Scientist: The target is a DMP19 family protein from Niabella, possibly just one domain of it.

Target sequence: MDLTIPRNEYNLLTYAAYTRLRKKGNDAWSLLSKEDQELAALWILERDMHNGGFLRFIGNAGDQCITYAMRALRKIEAKECLKALIQLSGFIESLKSFFYHVRASDIASYLTDEERASIDSQNLNYRIHSNRLNEKIFREYSPQKNKNSCM

Starting minibinder: MEKEEIEKLAKTMLEILRKGRETGDYDKAKEEFKELLKKKKKNANPSIVLILAALMVIFNVGLTFLSGKDDKEEDDEELEDMVEYFLYLLFD

Predicted structure:
Amino acid sequence: MDLTIPRNEYNLLTYAAYTRLRKKGNDAWSLLSKEDQELAALWILERDMHNGGFLRFIGNAGDQCITYAMRALRKIEAKECLKALIQLSGFIESLKSFFYHVRASDIASYLTDEERASIDSQNLNYRIHSNRLNEKIFREYSPQKNKNSCM
Amino acid sequence: MEKEEIEKLAKTMLEILRKGRETGDYDKAKEEFKELLKKKKKNANPSIVLILAALMVIFNVGLTFLSGKDDKEEDDEELEDMVEYFLYLLFD
Repeated sequence: MDLTIPRNEYNLLTYAAYTRLRKKGNDAWSLLSKEDQELAALWILERDMHNGGFLRFIGNAGDQCITYAMRALRKIEAKECLKALIQLSGFIESLKSFFYHVRASDIASYLTDEERASIDSQNLNYRIHSNRLNEKIFREYSPQKNKNSCM
Repeated sequence: MEKEEIEKLAKTMLEILRKGRETGDYDKAKEEFKELLKKKKKNANPSIVLILAALMVIFNVGLTFLSGKDDKEEDDEELEDMVEYFLYLLFD
């Protein structure tokens, strides 16, 4: 379904974790290991930030997914991506503070042209700095488990 | 908003988060931090409101981190490091 992610840069660890999340059905996040929470959230984040941008991500993602994505980005030291995500999330949080209950999926209709431009700029900044995420993910999440599994 | 004031809010954020874990009452911790930020928003300009909103985001991440945990002291260090890291990224 989500075949818009470049295949040469596709991260097998994040996709596998996403598949495990989907198999568990609704409210599945708490059933995943910490590592799988992080990896699945990275897969969703990368899918959405490259295919619709932050407004798609926030419209689809719950608080758990956002949290696990930020945790993962810190863990792999993806500073610029993490900064962009925090700033974008803070912007949305400020709208909740000023407006009656605005659903994340409806926020686009309330944005001024300047606000949309700011979101688009931070989205582009995220995407530019996401080039090396696959390498960082493998470095952090690809331990030498095969060497230890025979015990 | 001055960096010193942000640092004080971060300290208070960590105290509220740790208290929530100690009592197991994360809803009360969330309301306590919201109330603190509401007081700070009272006369705040838009740029300060955005800073406070980012602090609320960081608090929610910390809350989710603690509410899913079974360990104690190691998690406290990791929480503090994470919050400080996020603040550095935003306000360097």

Every structure here is a computed model, so every effect on binding is a prediction rather than a measurement.

Weaker or stronger: the binder with Glu78→Asp?

Colleague: Neither, by the prediction. The binder's Glu78, on helix 4, only grazes the target's Arg74, and aspartate does the same. The side chain shortens but keeps its negative charge, which may be why little changes. The starting design stays.

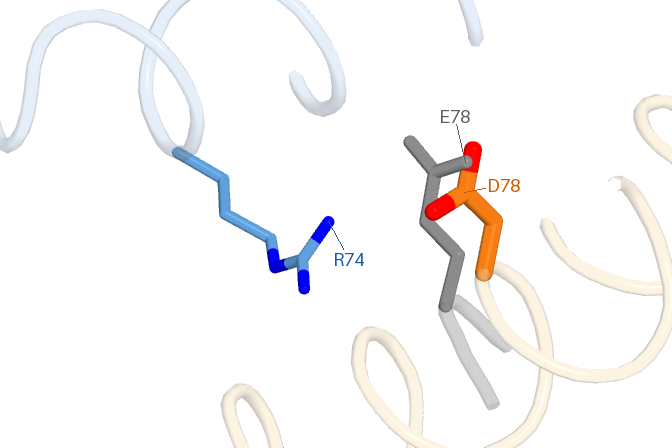
Glu78→Asp beside the target's Arg74, with the old side chain in gray, the new one in orange and target residues in blue. Only one of the repeated predictions is pictured each time, with dashes for its possible hydrogen bonds; the description keeps to bonds found in a majority of the models.

Scientist: Is the interaction with the target likely to be reinforced by Asn60→Phe?

Colleague: No, it is likely undermined. Asn60, on the binder's helix 3, lightly touches the target's Thr67, whereas phenylalanine brushes the target's Glu93. A large hydrophobic ring usually needs a nonpolar surface to rest on, and a glancing encounter with an acidic residue probably offers too little. We keep asparagine.

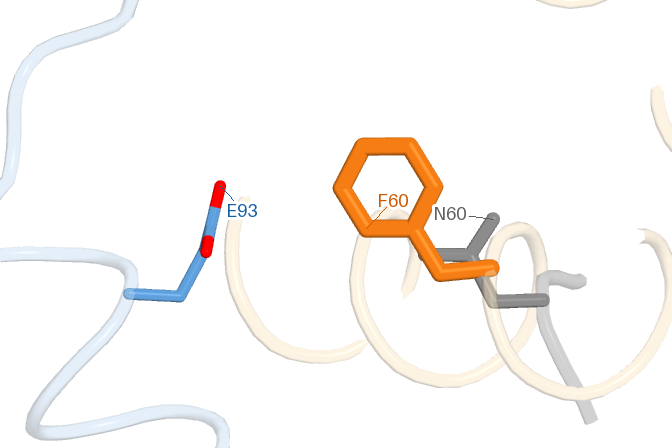
Asn60→Phe, shown with the target's Glu93.

Scientist: Imagine a mutant that differs from the best design so far only by Val61→Ile. How would its affinity compare?

Colleague: Its predicted affinity is lower. Val61, on the binder's helix 3, rests against the target's Thr67. Isoleucine meets the target's Met70 instead, and the binder's Phe86 loses its own contact with that methionine. The extra carbon seems to displace an existing interaction, so valine stays.

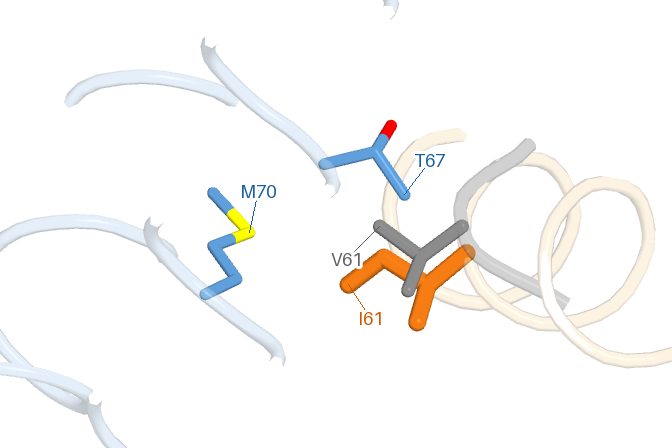
Val61→Ile, with the target's Thr67 and Met70.

Scientist: Would Ala54→Asn disrupt binding to the target?

Colleague: No, it is predicted to enhance binding. Ala54, also on the binder's helix 3, just reaches the target's Gly90. Asparagine keeps that light touch and extends to the target's Ile86. Glycine has no side chain, so there may be room here for a somewhat larger neighbor, though such faint contacts only partly explain the gain. This mutant becomes the best design so far.

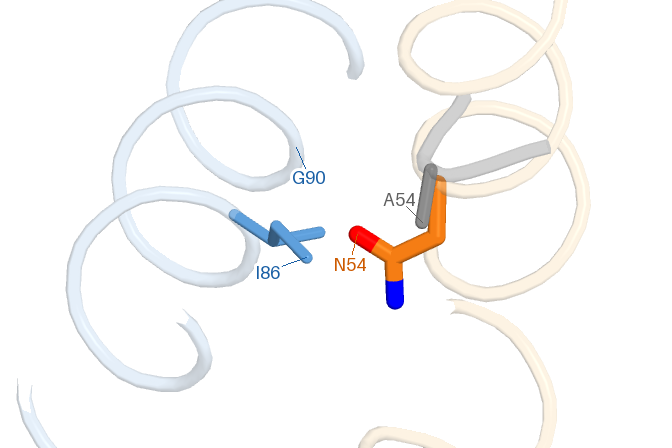
Ala54→Asn near the target's Ile86 and Gly90.

Scientist: With Asn54 in place, does Glu78→Phe make the binder weaker or stronger?

Colleague: Much weaker in the prediction, and the mutant has no reliable docked arrangement. The binder's Glu78 makes no consistent target contact in the best design so far, so no particular lost bond explains this. It does lie near positively charged target residues, where trading an acid for a bulky ring could be unfavorable. Glutamate is retained.

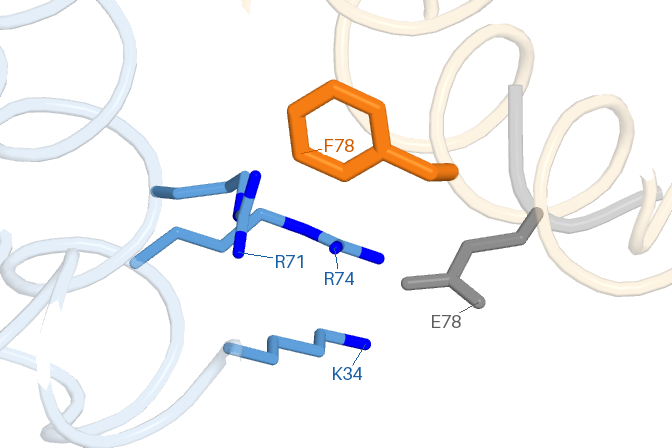
Glu78→Phe, overlaid on the earlier design's pose, with the target's Lys34, Arg71 and Arg74.

Scientist: Is Phe86→Thr likely to reinforce the interaction?

Colleague: No, it is likely to undermine it badly. Phe86, on the binder's helix 4, lies against the target's Met70, Arg74, Leu82 and Ile86, a largely hydrophobic patch that suits an aromatic ring. Threonine keeps only the contact with Ile86. The lost packing may contribute, although this mutant alone cannot separate that from the effect of introducing a polar, beta-branched residue into the helix. We keep phenylalanine.

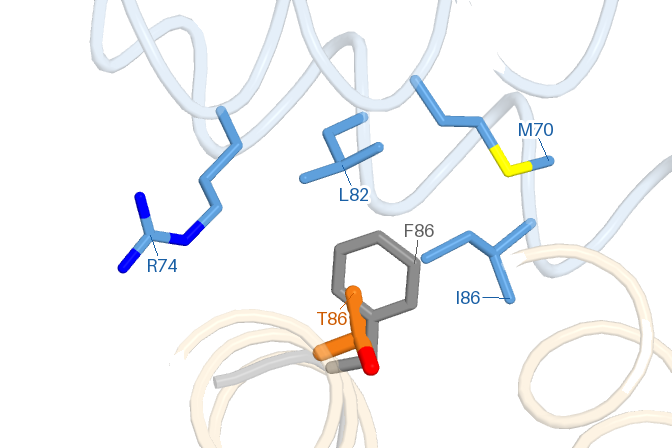
Phe86→Thr, with the target's Met70, Arg74, Leu82 and Ile86.

Scientist: Suppose the only change to the best design so far is Met82→Gln. What happens to affinity?

Colleague: It is predicted to rise. Met82, on the binder's helix 4, packs against the target's Arg74, while glutamine only skims it. The binder's Phe86 also loses contact with Arg74, and its Lys69 comes close to the target's Arg71, a pairing of like charges. None of that explains an improvement. Perhaps a polar amide is more comfortable than methionine beside a charged arginine. Gln82 is carried forward with Asn54.

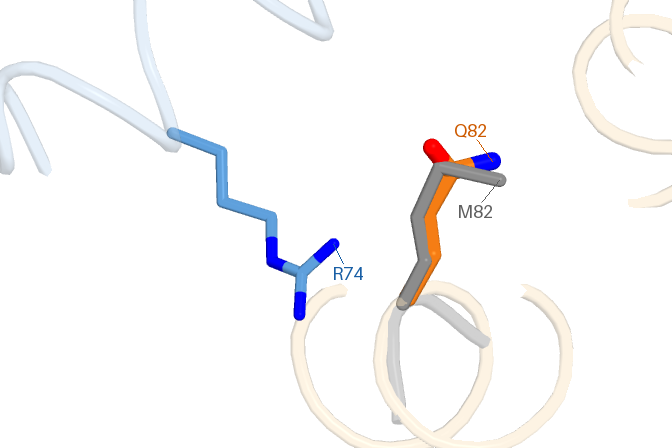
Met82→Gln next to the target's Arg74.

Scientist: Would Phe86→Tyr disrupt binding?

Colleague: Yes, modelled binding suffers. The binder's Phe86 now contacts the target's Met70, Leu82 and Ile86. Tyrosine holds on to Leu82 and Ile86 but loses Met70. The binder's Gln82 gains a hydrogen bond to the target's Arg74, yet the mutant still does worse. The added hydroxyl may be awkward to fit on this nonpolar patch, and phenylalanine stays.

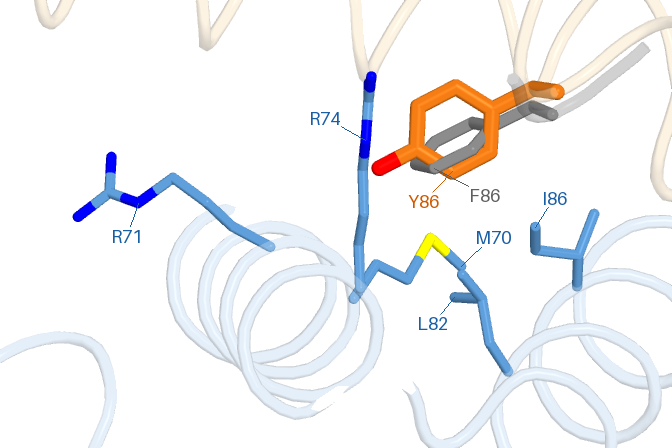
Phe86→Tyr among the target's Met70, Arg71, Arg74, Leu82 and Ile86.

Scientist: Weaker or stronger with Asp75→Ala?

Colleague: Neither, as modelled. At this position on the binder's helix 4, neither residue has a lasting contact with the target, but things shift elsewhere. The binder's Phe65 settles against the target's Thr67 and Arg71, its Asp81 forms a salt bridge with the target's Arg74, and its Lys69 moves away from Arg71. Meanwhile, the binder's Val61 and Leu89 lose the target's Thr67 and Lys79, respectively. These changes may roughly cancel, and the mutation is not adopted.

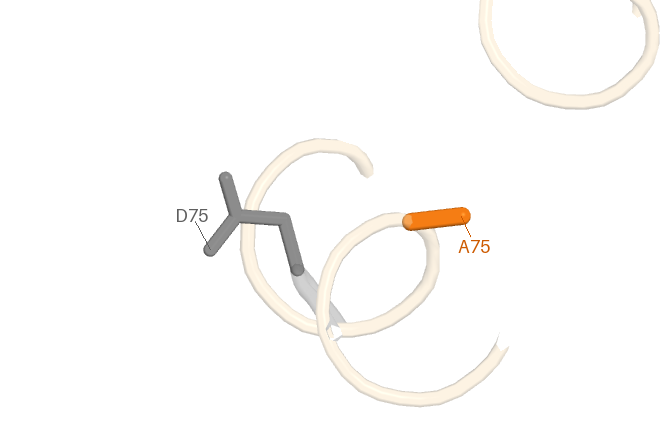
Asp75→Ala, with no target residue near enough to be drawn.

Scientist: Is the interaction likely to be reinforced by Leu89→Ala?

Colleague: Yes, likely reinforced. Leu89, late in the binder's helix 4, leans on the target's Lys79 and Leu82, and alanine keeps only Leu82. However, the binder's Asn54 now packs against the target's Ile86, its Gln82 and Phe86 both pack against the target's Arg74, and its Lys69 no longer sits close to the target's Arg71. A smaller side chain plausibly lets the surrounding surface seat better. The best design so far now carries Ala54→Asn/Met82→Gln/Leu89→Ala.

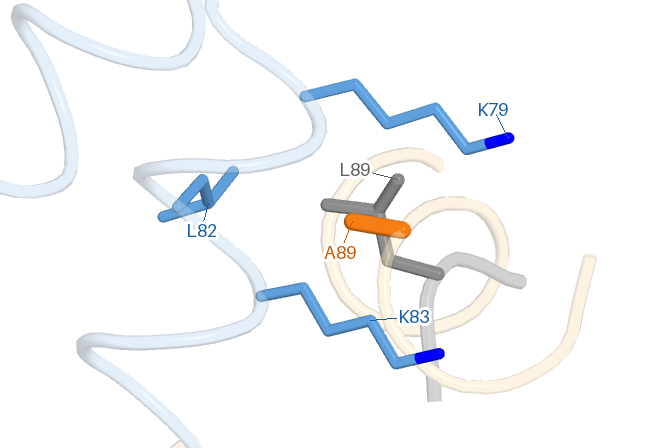
Leu89→Ala, with the target's Lys79, Leu82 and Lys83.

Scientist: Picture that design with just Tyr88→Phe added. How would its affinity compare?

Colleague: Predicted affinity is roughly unchanged. Tyr88, on the binder's helix 4, lies against the target's Lys79, and so does phenylalanine. Either ring can rest along the hydrocarbon part of a lysine, which suggests that the hydroxyl contributes little. Tyrosine remains.

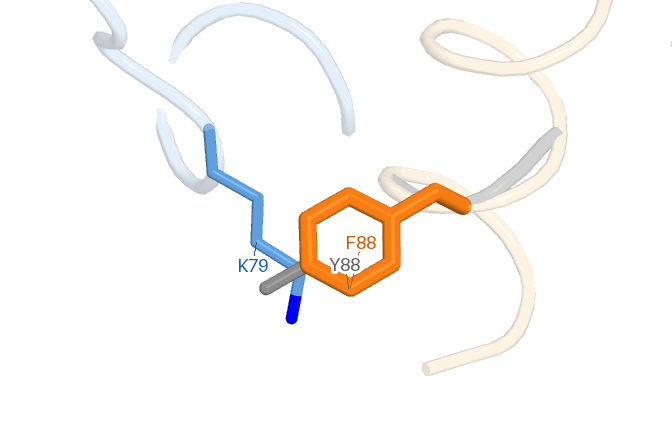
Tyr88→Phe beside the target's Lys79.

Scientist: Would Tyr85→Asp disrupt binding to the target?

Colleague: Yes, binding is expected to weaken. Tyr85, on the binder's helix 4, spans the target's Arg74 and Leu82. Aspartate still touches Arg74 and even forms a salt bridge with it, but it loses Leu82. A charge pair has to compete with water, and this one apparently does not repay the loss of the ring's packing. We keep Tyr85.

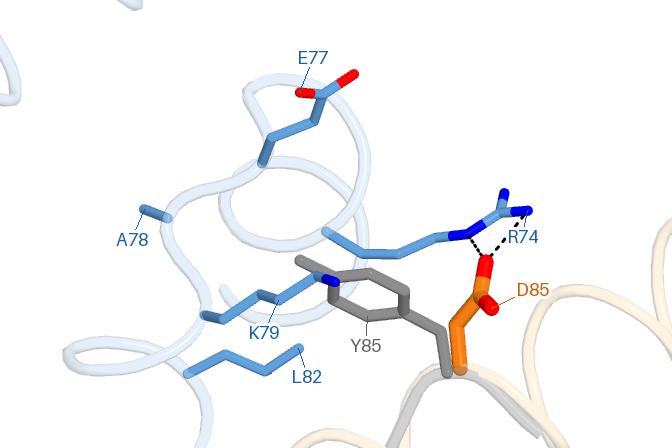
Tyr85→Asp, with the target's Arg74, Glu77, Ala78, Lys79 and Leu82.

Scientist: And Glu78→Trp, weaker or stronger?

Colleague: Far weaker, according to the prediction, with no trustworthy placement on the target. In the best design so far, the binder's Glu78 forms salt bridges with the target's Lys34 and Arg74, which tryptophan cannot make. Phenylalanine fares just as poorly in a design without those bridges, though, while aspartate is tolerated in the starting design. The likelier lesson is that this basic neighborhood suits an acid and accommodates large rings badly. Glutamate stays.

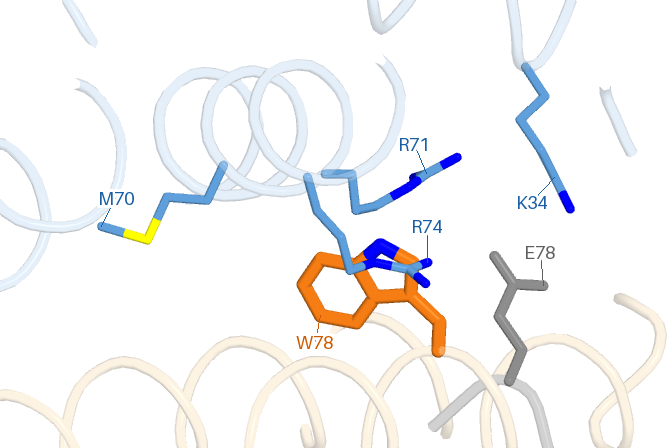
Glu78→Trp, overlaid on the earlier design's pose, with the target's Lys34, Met70, Arg71 and Arg74.

Scientist: Is Asp92→Glu likely to reinforce the interaction?

Colleague: No, it likely leaves it much as it is. Asp92, in the loop at the binder's C-terminus, makes a salt bridge with the target's Lys79. The longer glutamate merely brushes that lysine, and the binder's Glu78 loses its bridge to the target's Lys34. That so little follows suggests these particular charge pairs are not decisive. Aspartate is kept.

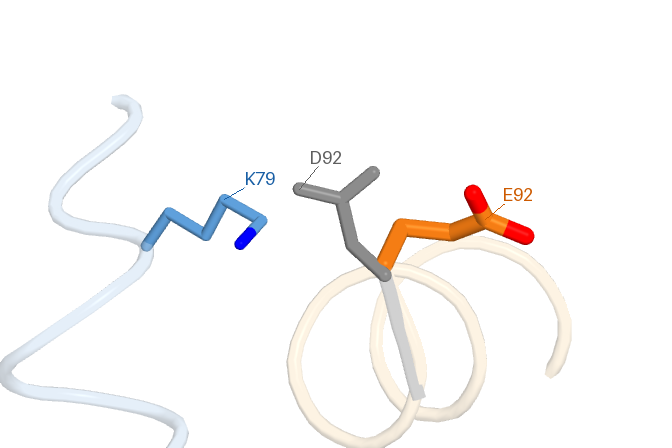
Asp92→Glu near the target's Lys79.

Scientist: Imagine the best design so far with only Phe86→Ser. How would its affinity compare?

Colleague: It is predicted to be comparable. The binder's Phe86 covers the target's Met70, Arg74, Leu82 and Ile86, whereas serine only grazes Leu82 and Ile86. The binder's Tyr88, Ala89 and Leu90 also lose their contacts with the target's Lys79, Leu82 and Ile86, respectively. In exchange, the binder's Asn54 packs against the target's Gln87, its Ile58 against Ile86 and its Phe65 against Arg71.

The interface seems to shift toward helix 3, which may compensate. So losing the ring cannot by itself explain the threonine result. Threonine's shape could matter, or the design it enters, which lacks Gln82 and Ala89. Phenylalanine is retained.

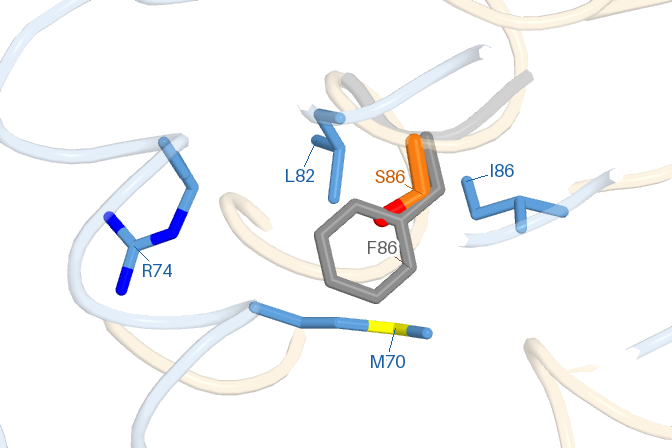
Phe86→Ser, with the target's Met70, Arg74, Leu82 and Ile86.

Scientist: Which design comes out best overall?

Colleague: The one with Ala54→Asn/Met82→Gln/Leu89→Ala. It is predicted to bind far better than the starting design, and its interface is modelled with confidence.

Final sequence: MEKEEIEKLAKTMLEILRKGRETGDYDKAKEEFKELLKKKKKNANPSIVLILANLMVIFNVGLTFLSGKDDKEEDDEELEDQVEYFLYALFD

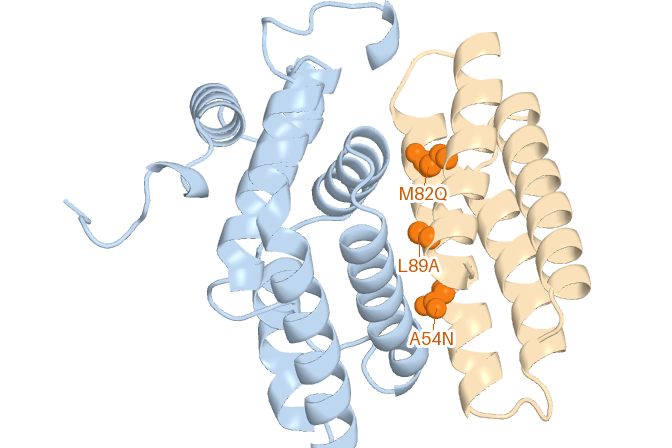
The whole final complex, with the target in pale blue, the binder in pale orange and the side chains that differ from the start as orange spheres.

Scientist: So what does this target want from a binder?

Colleague: The predictions favor a pair of helices laid across its helical surface. On the binder's helix 3, Leu50, Ala53, Met56 and Val57 cover the target's stretch from Ser89 to Ser94, with Val57 also reaching Met70, while Thr64 meets the target's Thr67. None of those binder positions is varied here. Asparagine is favored over alanine at binder position 54, by the target's Ile86, and valine over isoleucine at 61, against the target's Thr67.

On helix 4, the models favor Tyr85 and Phe86 over the target's hydrophobic patch and adjoining Arg74, with Leu90 against the target's Ile86. They prefer polar glutamine at binder position 82, small alanine at 89 and an acid at 78, facing the target's Lys34 and Arg74. Near the target's Lys79, either tested ring serves at binder position 88 and either acid at 92.

Above all, they argue against large rings at binder position 78 and threonine at 86, and also against phenylalanine at 60, aspartate at 85 and tyrosine at 86. Serine at 86 is tolerated in the final design, with rearranged contacts, but offers no predicted gain.